The target was a polyketide cyclase/dehydrase from Bacillaceae.

Target sequence: MKFCFELLVNTSPEKVWKLYADVNRWYQWDSKLKKITLEGNFSIGSTGTIEVESQPLVPYEIVNVQENKSFCTKTTIPSFGEIYFNHEITKVYEKCTIKHTVELKDGKANEHSINLLKNLFSDVPKAVLSIKELVEN

Starting minibinder sequence: EMRFTITIDGDEFVFTSRNERSLDKFLPLIAIASEFFGDDDEAIVKALLAFANGDDDDDDLEVTVRRERR

All structures and outcomes described here were computed predictions, not measurements.

## Design 1: A charge reversal

The first swap, E20→K, replaced a residue on the binder's first helix that only grazed target L129. Predicted binding was unchanged. Lysine grazed the same leucine, suggesting that charge mattered little here in the starting design, which remained the working design.

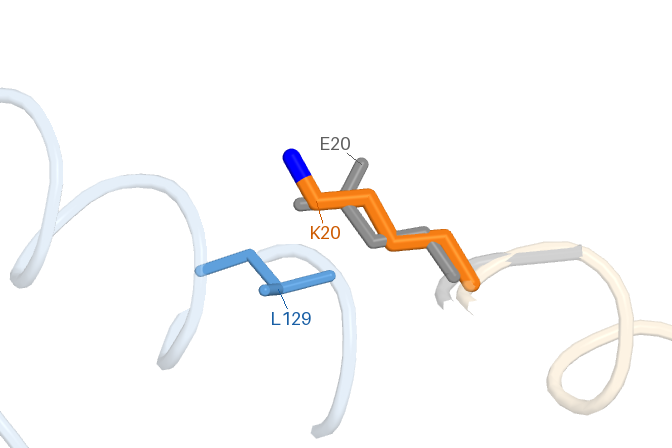
E20→K beside target L129, with the old side chain in gray, the new one in orange and target residues in blue. Only one of the repeated predictions is pictured each time, with dashes for its possible hydrogen bonds; a bond that most other predictions lack is treated as absent in the text.

## Design 2: An isomer on the strand

I6→L altered a residue on the binder's first strand that lay against target F3. The swap made no difference to predicted binding and was not kept. Leucine, equally large and nonpolar, preserved the contact. Binder D9 also gained a hydrogen bond to the backbone of target A109, without evident benefit.

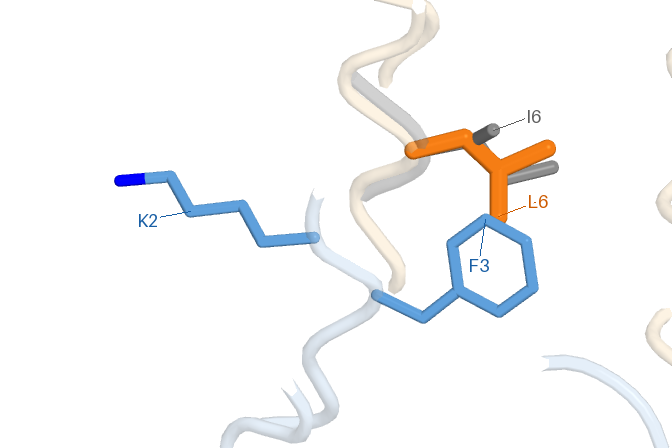
I6→L with target K2 and F3.

## Design 3: Alanine and aspartate

R3→A and I6→D came together. Binder R3 had hydrogen-bonded to target E6, backbone to backbone, and I6 had rested on target F3. This design was a far poorer predicted binder, and no reliable bound structure emerged. Alanine can still make backbone bonds, so a charge beside the phenylalanine was the likelier cause.

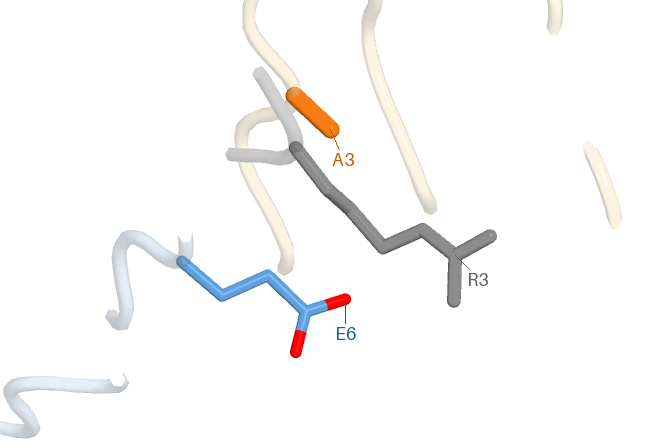
R3→A with target E6.

## Design 4: Strand and helix together

This design combined R3→M, L23→R and F26→Y. R3 had paired with the backbone of target E6, while the helix residues L23 and F26 both touched target F5, with L23 also reaching L129. It was predicted to bind more weakly.

Methionine kept the backbone bond, but both helix positions left F5. Arginine retained only L129, and tyrosine turned toward target F121, S122 and P125, hydrogen-bonding to the S122 backbone. Losing the helix's nonpolar cover over F5 may have outweighed the gains, which included a salt bridge from binder E20 to target K132.

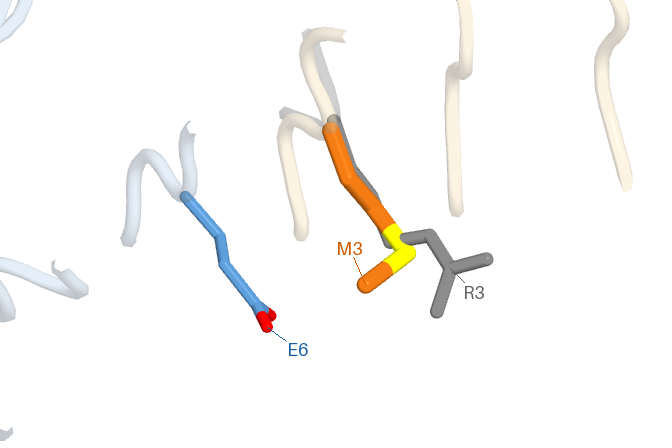
R3→M with target E6.

## Design 5: Polar groups and a larger ring

I6→S, F26→W and S34→N changed residues that had touched target F3, F5 and I114, respectively. Predicted binding was reduced, and the binder could not be placed with confidence. Serine may have covered F3 poorly, or tryptophan may have crowded the interface, but their effects could not be separated.

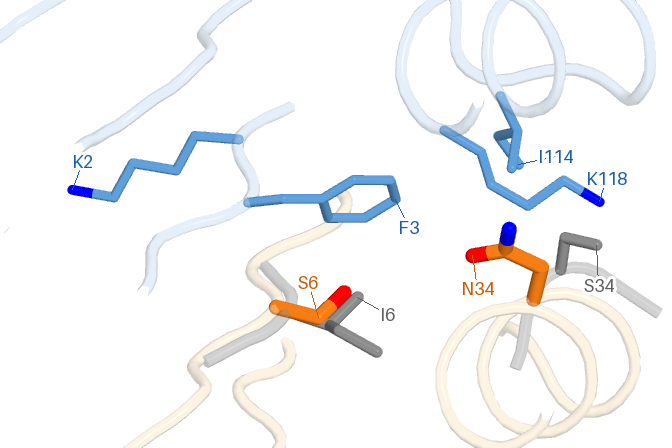
S34→N and I6→S with target K2, F3, I114 and K118.

## Design 6: Two threonines and a loop

T5→G and T7→V altered strand residues that met target C4 and K2, respectively, through backbone bonds and packing. F37→L changed a loop residue lying against target A109 and I114. The design was expected to bind about as well as before and was set aside. Contacts with I114 and the packing against C4 were lost at these positions, but the backbone bonds survived, suggesting that strand pairing mattered more than the threonine side chains.

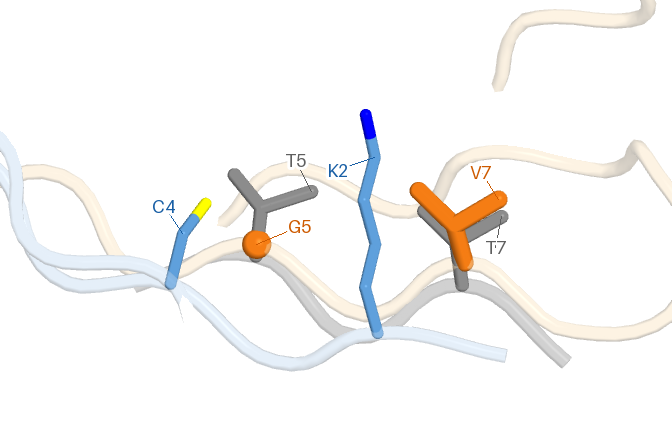
T5→G and T7→V with target K2 and C4.

## Design 7: A branch on the helix

A33→V enlarged a helix residue that had no lasting contact with the target. The swap was expected to enhance affinity, and the result became the working design. Valine made no lasting contact either, so the interface did not explain the gain. Firmer packing within the binder was one possibility.

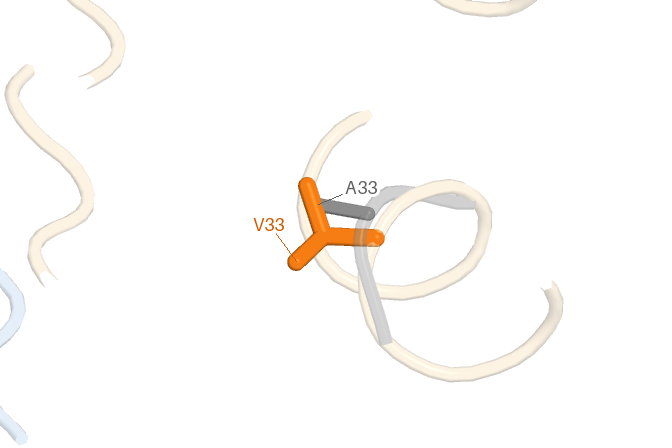
A33→V, with no target residue close enough to show.

## Design 8: Both ends of the strand

E1→M and T7→I replaced residues whose backbones bonded to target L8 and K2, respectively; T7 also leaned against K2. Predicted binding held steady, and neither swap was retained. These contacts all persisted, as might be expected of pairing that relied on main-chain atoms.

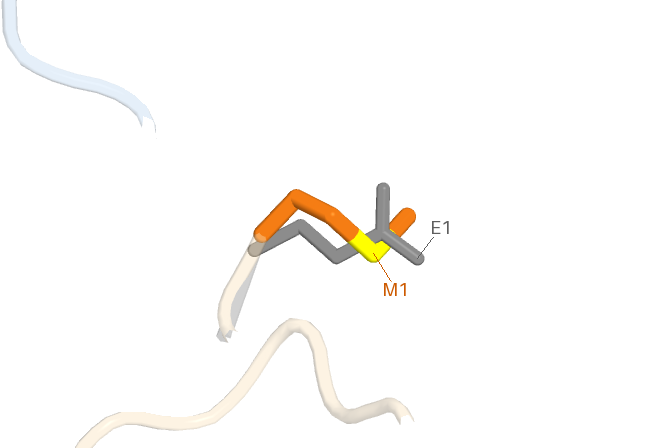
E1→M, with no target residue close enough to show.

## Design 9: Three aromatic rings

The swaps were M2→F, R3→Y and L27→F. In the working design, M2 touched target F5 and L7, R3 made a salt bridge and backbone bond with target E6, and L27 rested on target S122. The result was expected to be a weaker binder.

Position 2 lost L7, tyrosine gave up the salt bridge, and binder E1 no longer paired with target L8, although F27 added contact with target K118. The bulky rings may have loosened the start of the strand.

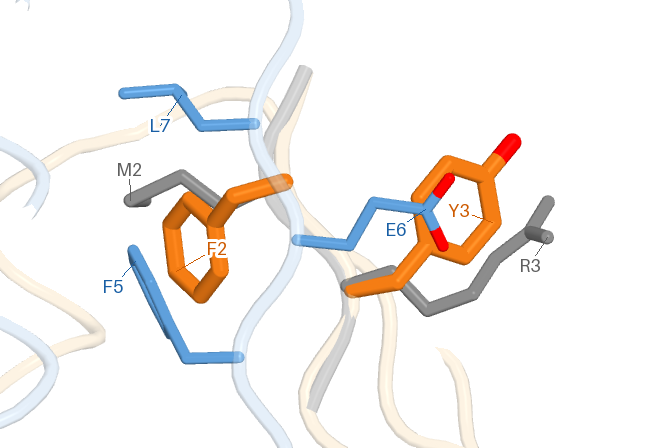
M2→F and R3→Y with target F5, E6 and L7.

## Design 10: Position 7 alone

T7→I was next tested by itself, at the residue that paired with and leaned against target K2. Predicted affinity did not shift, and threonine stayed. Isoleucine made the same contacts, as valine had, so the hydroxyl appeared dispensable.

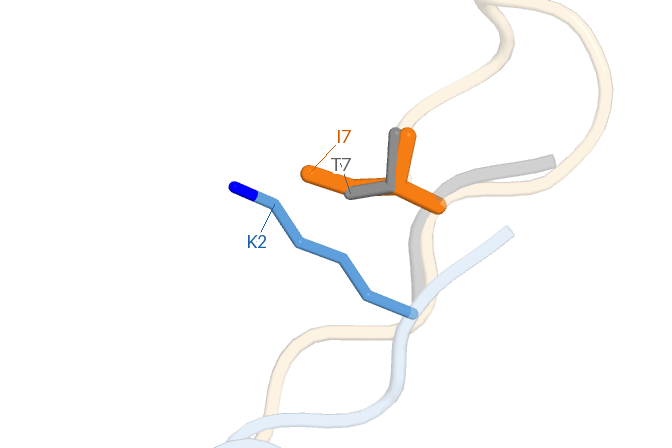
T7→I with target K2.

## Design 11: Charges along the strand

I6→K and I8→D replaced isoleucines that touched target F3 and target M1 and I114, respectively. Predicted binding was sharply reduced, leaving no trustworthy model of the complex. Burying charges against these nonpolar residues would probably have cost hydration with little in return.

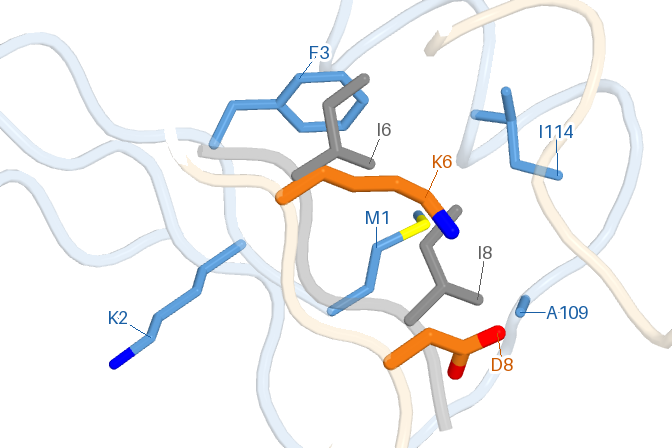
I8→D and I6→K with target M1, K2, F3, A109 and I114.

## Design 12: Reshaping nonpolar side chains

I8→V, L27→F and I30→L were combined. I8 had touched target M1 and I114, L27 had met S122, and I30 had lain against F3 and K118. The design was predicted to bind much more weakly.

Positions 27 and 30 kept their partners, but the shorter valine lost I114, as did binder S34. Uncovering I114 may have contributed, as may the ring at 27, though these modest contact changes hardly explained so large a drop.

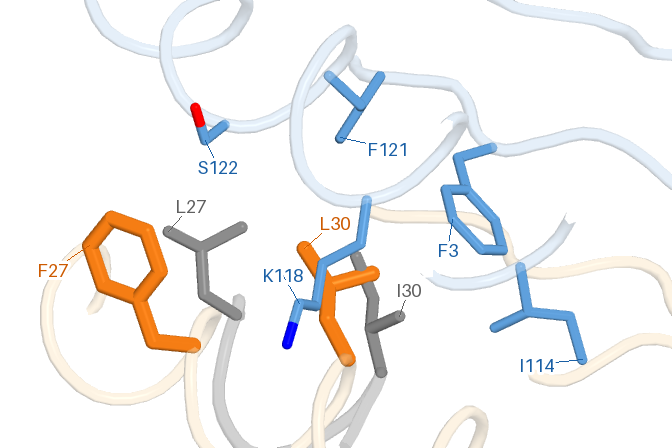
I30→L and L27→F with target F3, I114, K118, F121 and S122.

## Design 13: Methionine, leucine and glutamate

This design carried F4→M, I30→L and A31→E. F4 had rested on target F121 and I30 on F3 and K118, while A31 had no persistent partner. It was a better predicted binder and became the working design.

Methionine kept F121, leucine now reached it too, and glutamate formed a salt bridge with target K118. Binder I8 gained target F3, although R3 lost its salt bridge. Charge pairing and a closer nonpolar fit may both have helped, but no swap could be credited alone. I30→L had also appeared in design 12, with the opposite outcome.

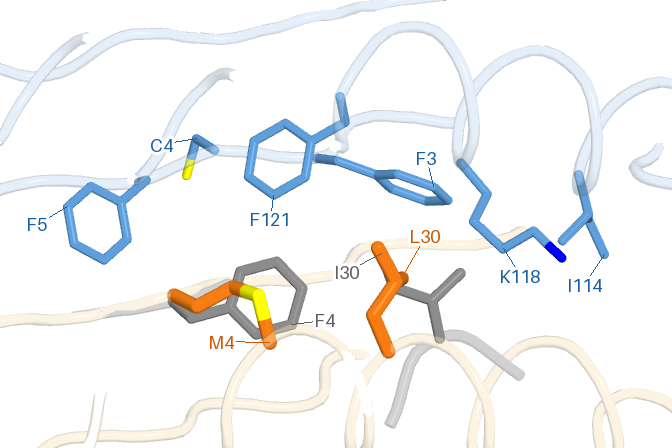
I30→L and F4→M with target F3, F5, K118 and F121.

## Design 14: Two acids and an isoleucine

I6→M, D9→H and E20→S followed. I6 had touched target F3, and D9 had lain against K108 and A109, bonding to the latter's backbone. E20 by now touched target L129 and formed a salt bridge with K132. The combination was expected to reduce affinity.

Methionine kept F3 and histidine kept A109, but K108 was released and serine had no steady partner. Removing acids near target lysines plausibly hurt. Unlike in design 1, E20 had a salt bridge to lose.

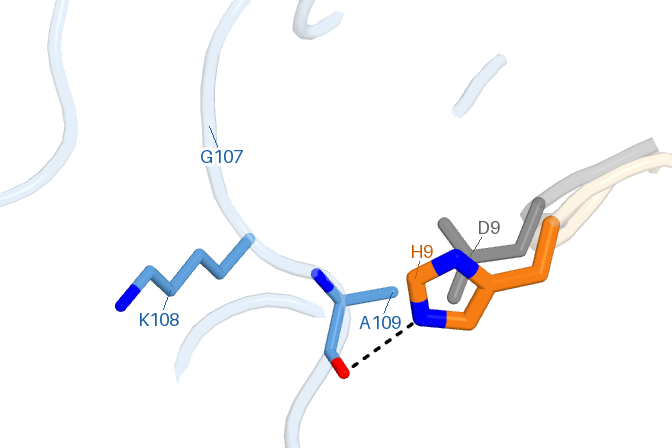
D9→H with target G107, K108 and A109.

## Design 15: A more nonpolar surface

M2→F changed the residue touching target F5 and L7, while E20→I and E31→I replaced the glutamates paired with target K132 and K118. This was a poorer predicted binder. Phenylalanine kept its neighbors, but both salt bridges vanished, and binder L23 and L30 lost target P125 and F121. Nonpolar bulk apparently could not replace charge pairing at the rim.

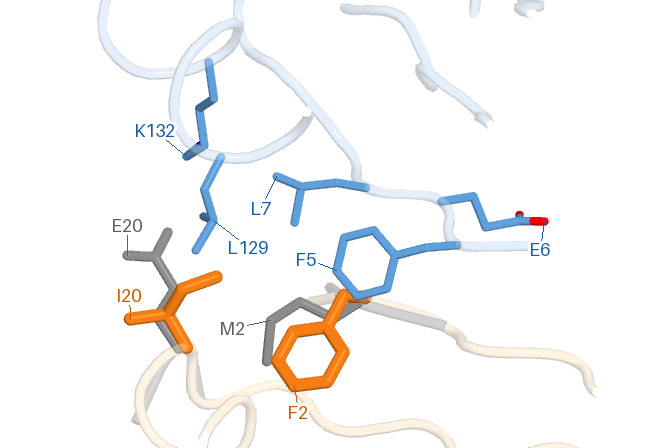
M2→F and E20→I with target F5, E6, L7, L129 and K132.

## Design 16: The end of the helix

S34→V replaced a serine that only brushed target I114 and K118, and F37→Y altered a ring resting on I114. Predicted binding was improved, and both swaps were kept. Valine settled against I114 and K118, while tyrosine preserved the ring's contact. Fuller nonpolar coverage by valine was a likely reason, though it was never tested alone.

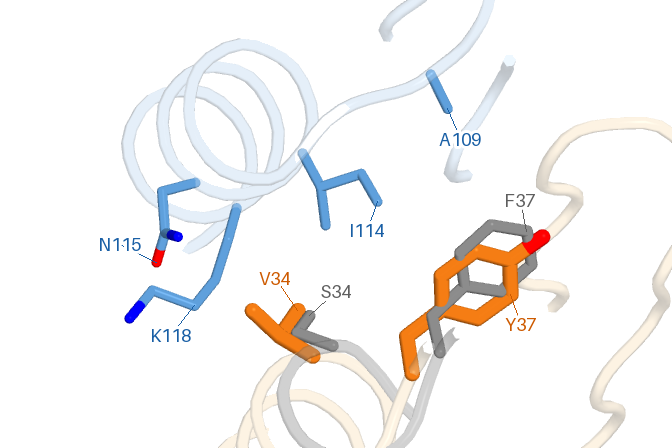
S34→V and F37→Y with target A109, I114, N115 and K118.

## What the predictions favored

Design 16 was the best overall and was expected to be a much stronger binder than the start. It carried F4→M, I30→L, A31→E, A33→V, S34→V and F37→Y.

Final sequence: EMRMTITIDGDEFVFTSRNERSLDKFLPLLEIVVEFYGDDDEAIVKALLAFANGDDDDDDLEVTVRRERR

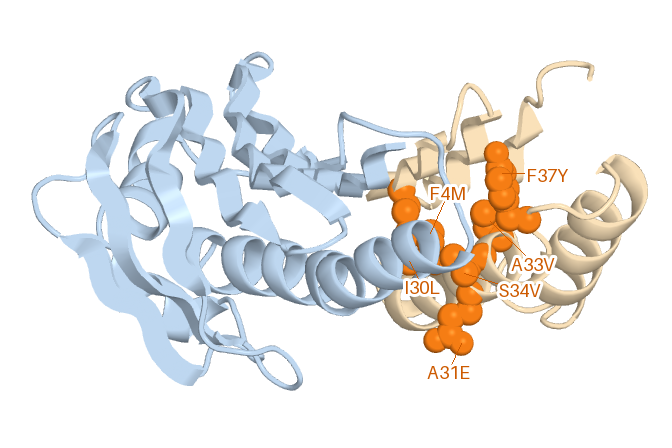
The final complex, with the target in pale blue, the binder in pale orange and side chains that differ from the start as orange spheres.

The predictions favored a binder strand paired with the target's first strand through positions 1, 3, 5 and 7, where side chains at 1, 5 and 7 tolerated change. Between them, nonpolar residues at 2, 4, 6 and 8 covered target L7, F5, F121, F3, M1 and I114.

The binder's helix completed this surface with leucines at 23, 27 and 30, phenylalanine at 26 and valine at 34, followed by a loop ring at 37 against target I114. Valine at 33 helped without steady target contact. At the rim, acids at 9, 20 and 31 suited target K108, K132 and K118, although E31 kept only its packing, not its salt bridge, in the final model.

The changes to avoid, all judged from combined swaps, were charged or small polar residues at 6, a charged or shorter residue at 8, arginine at 23, larger rings at 26, phenylalanine at 2 or 27, and removal of the rim acids once they had lysine partners.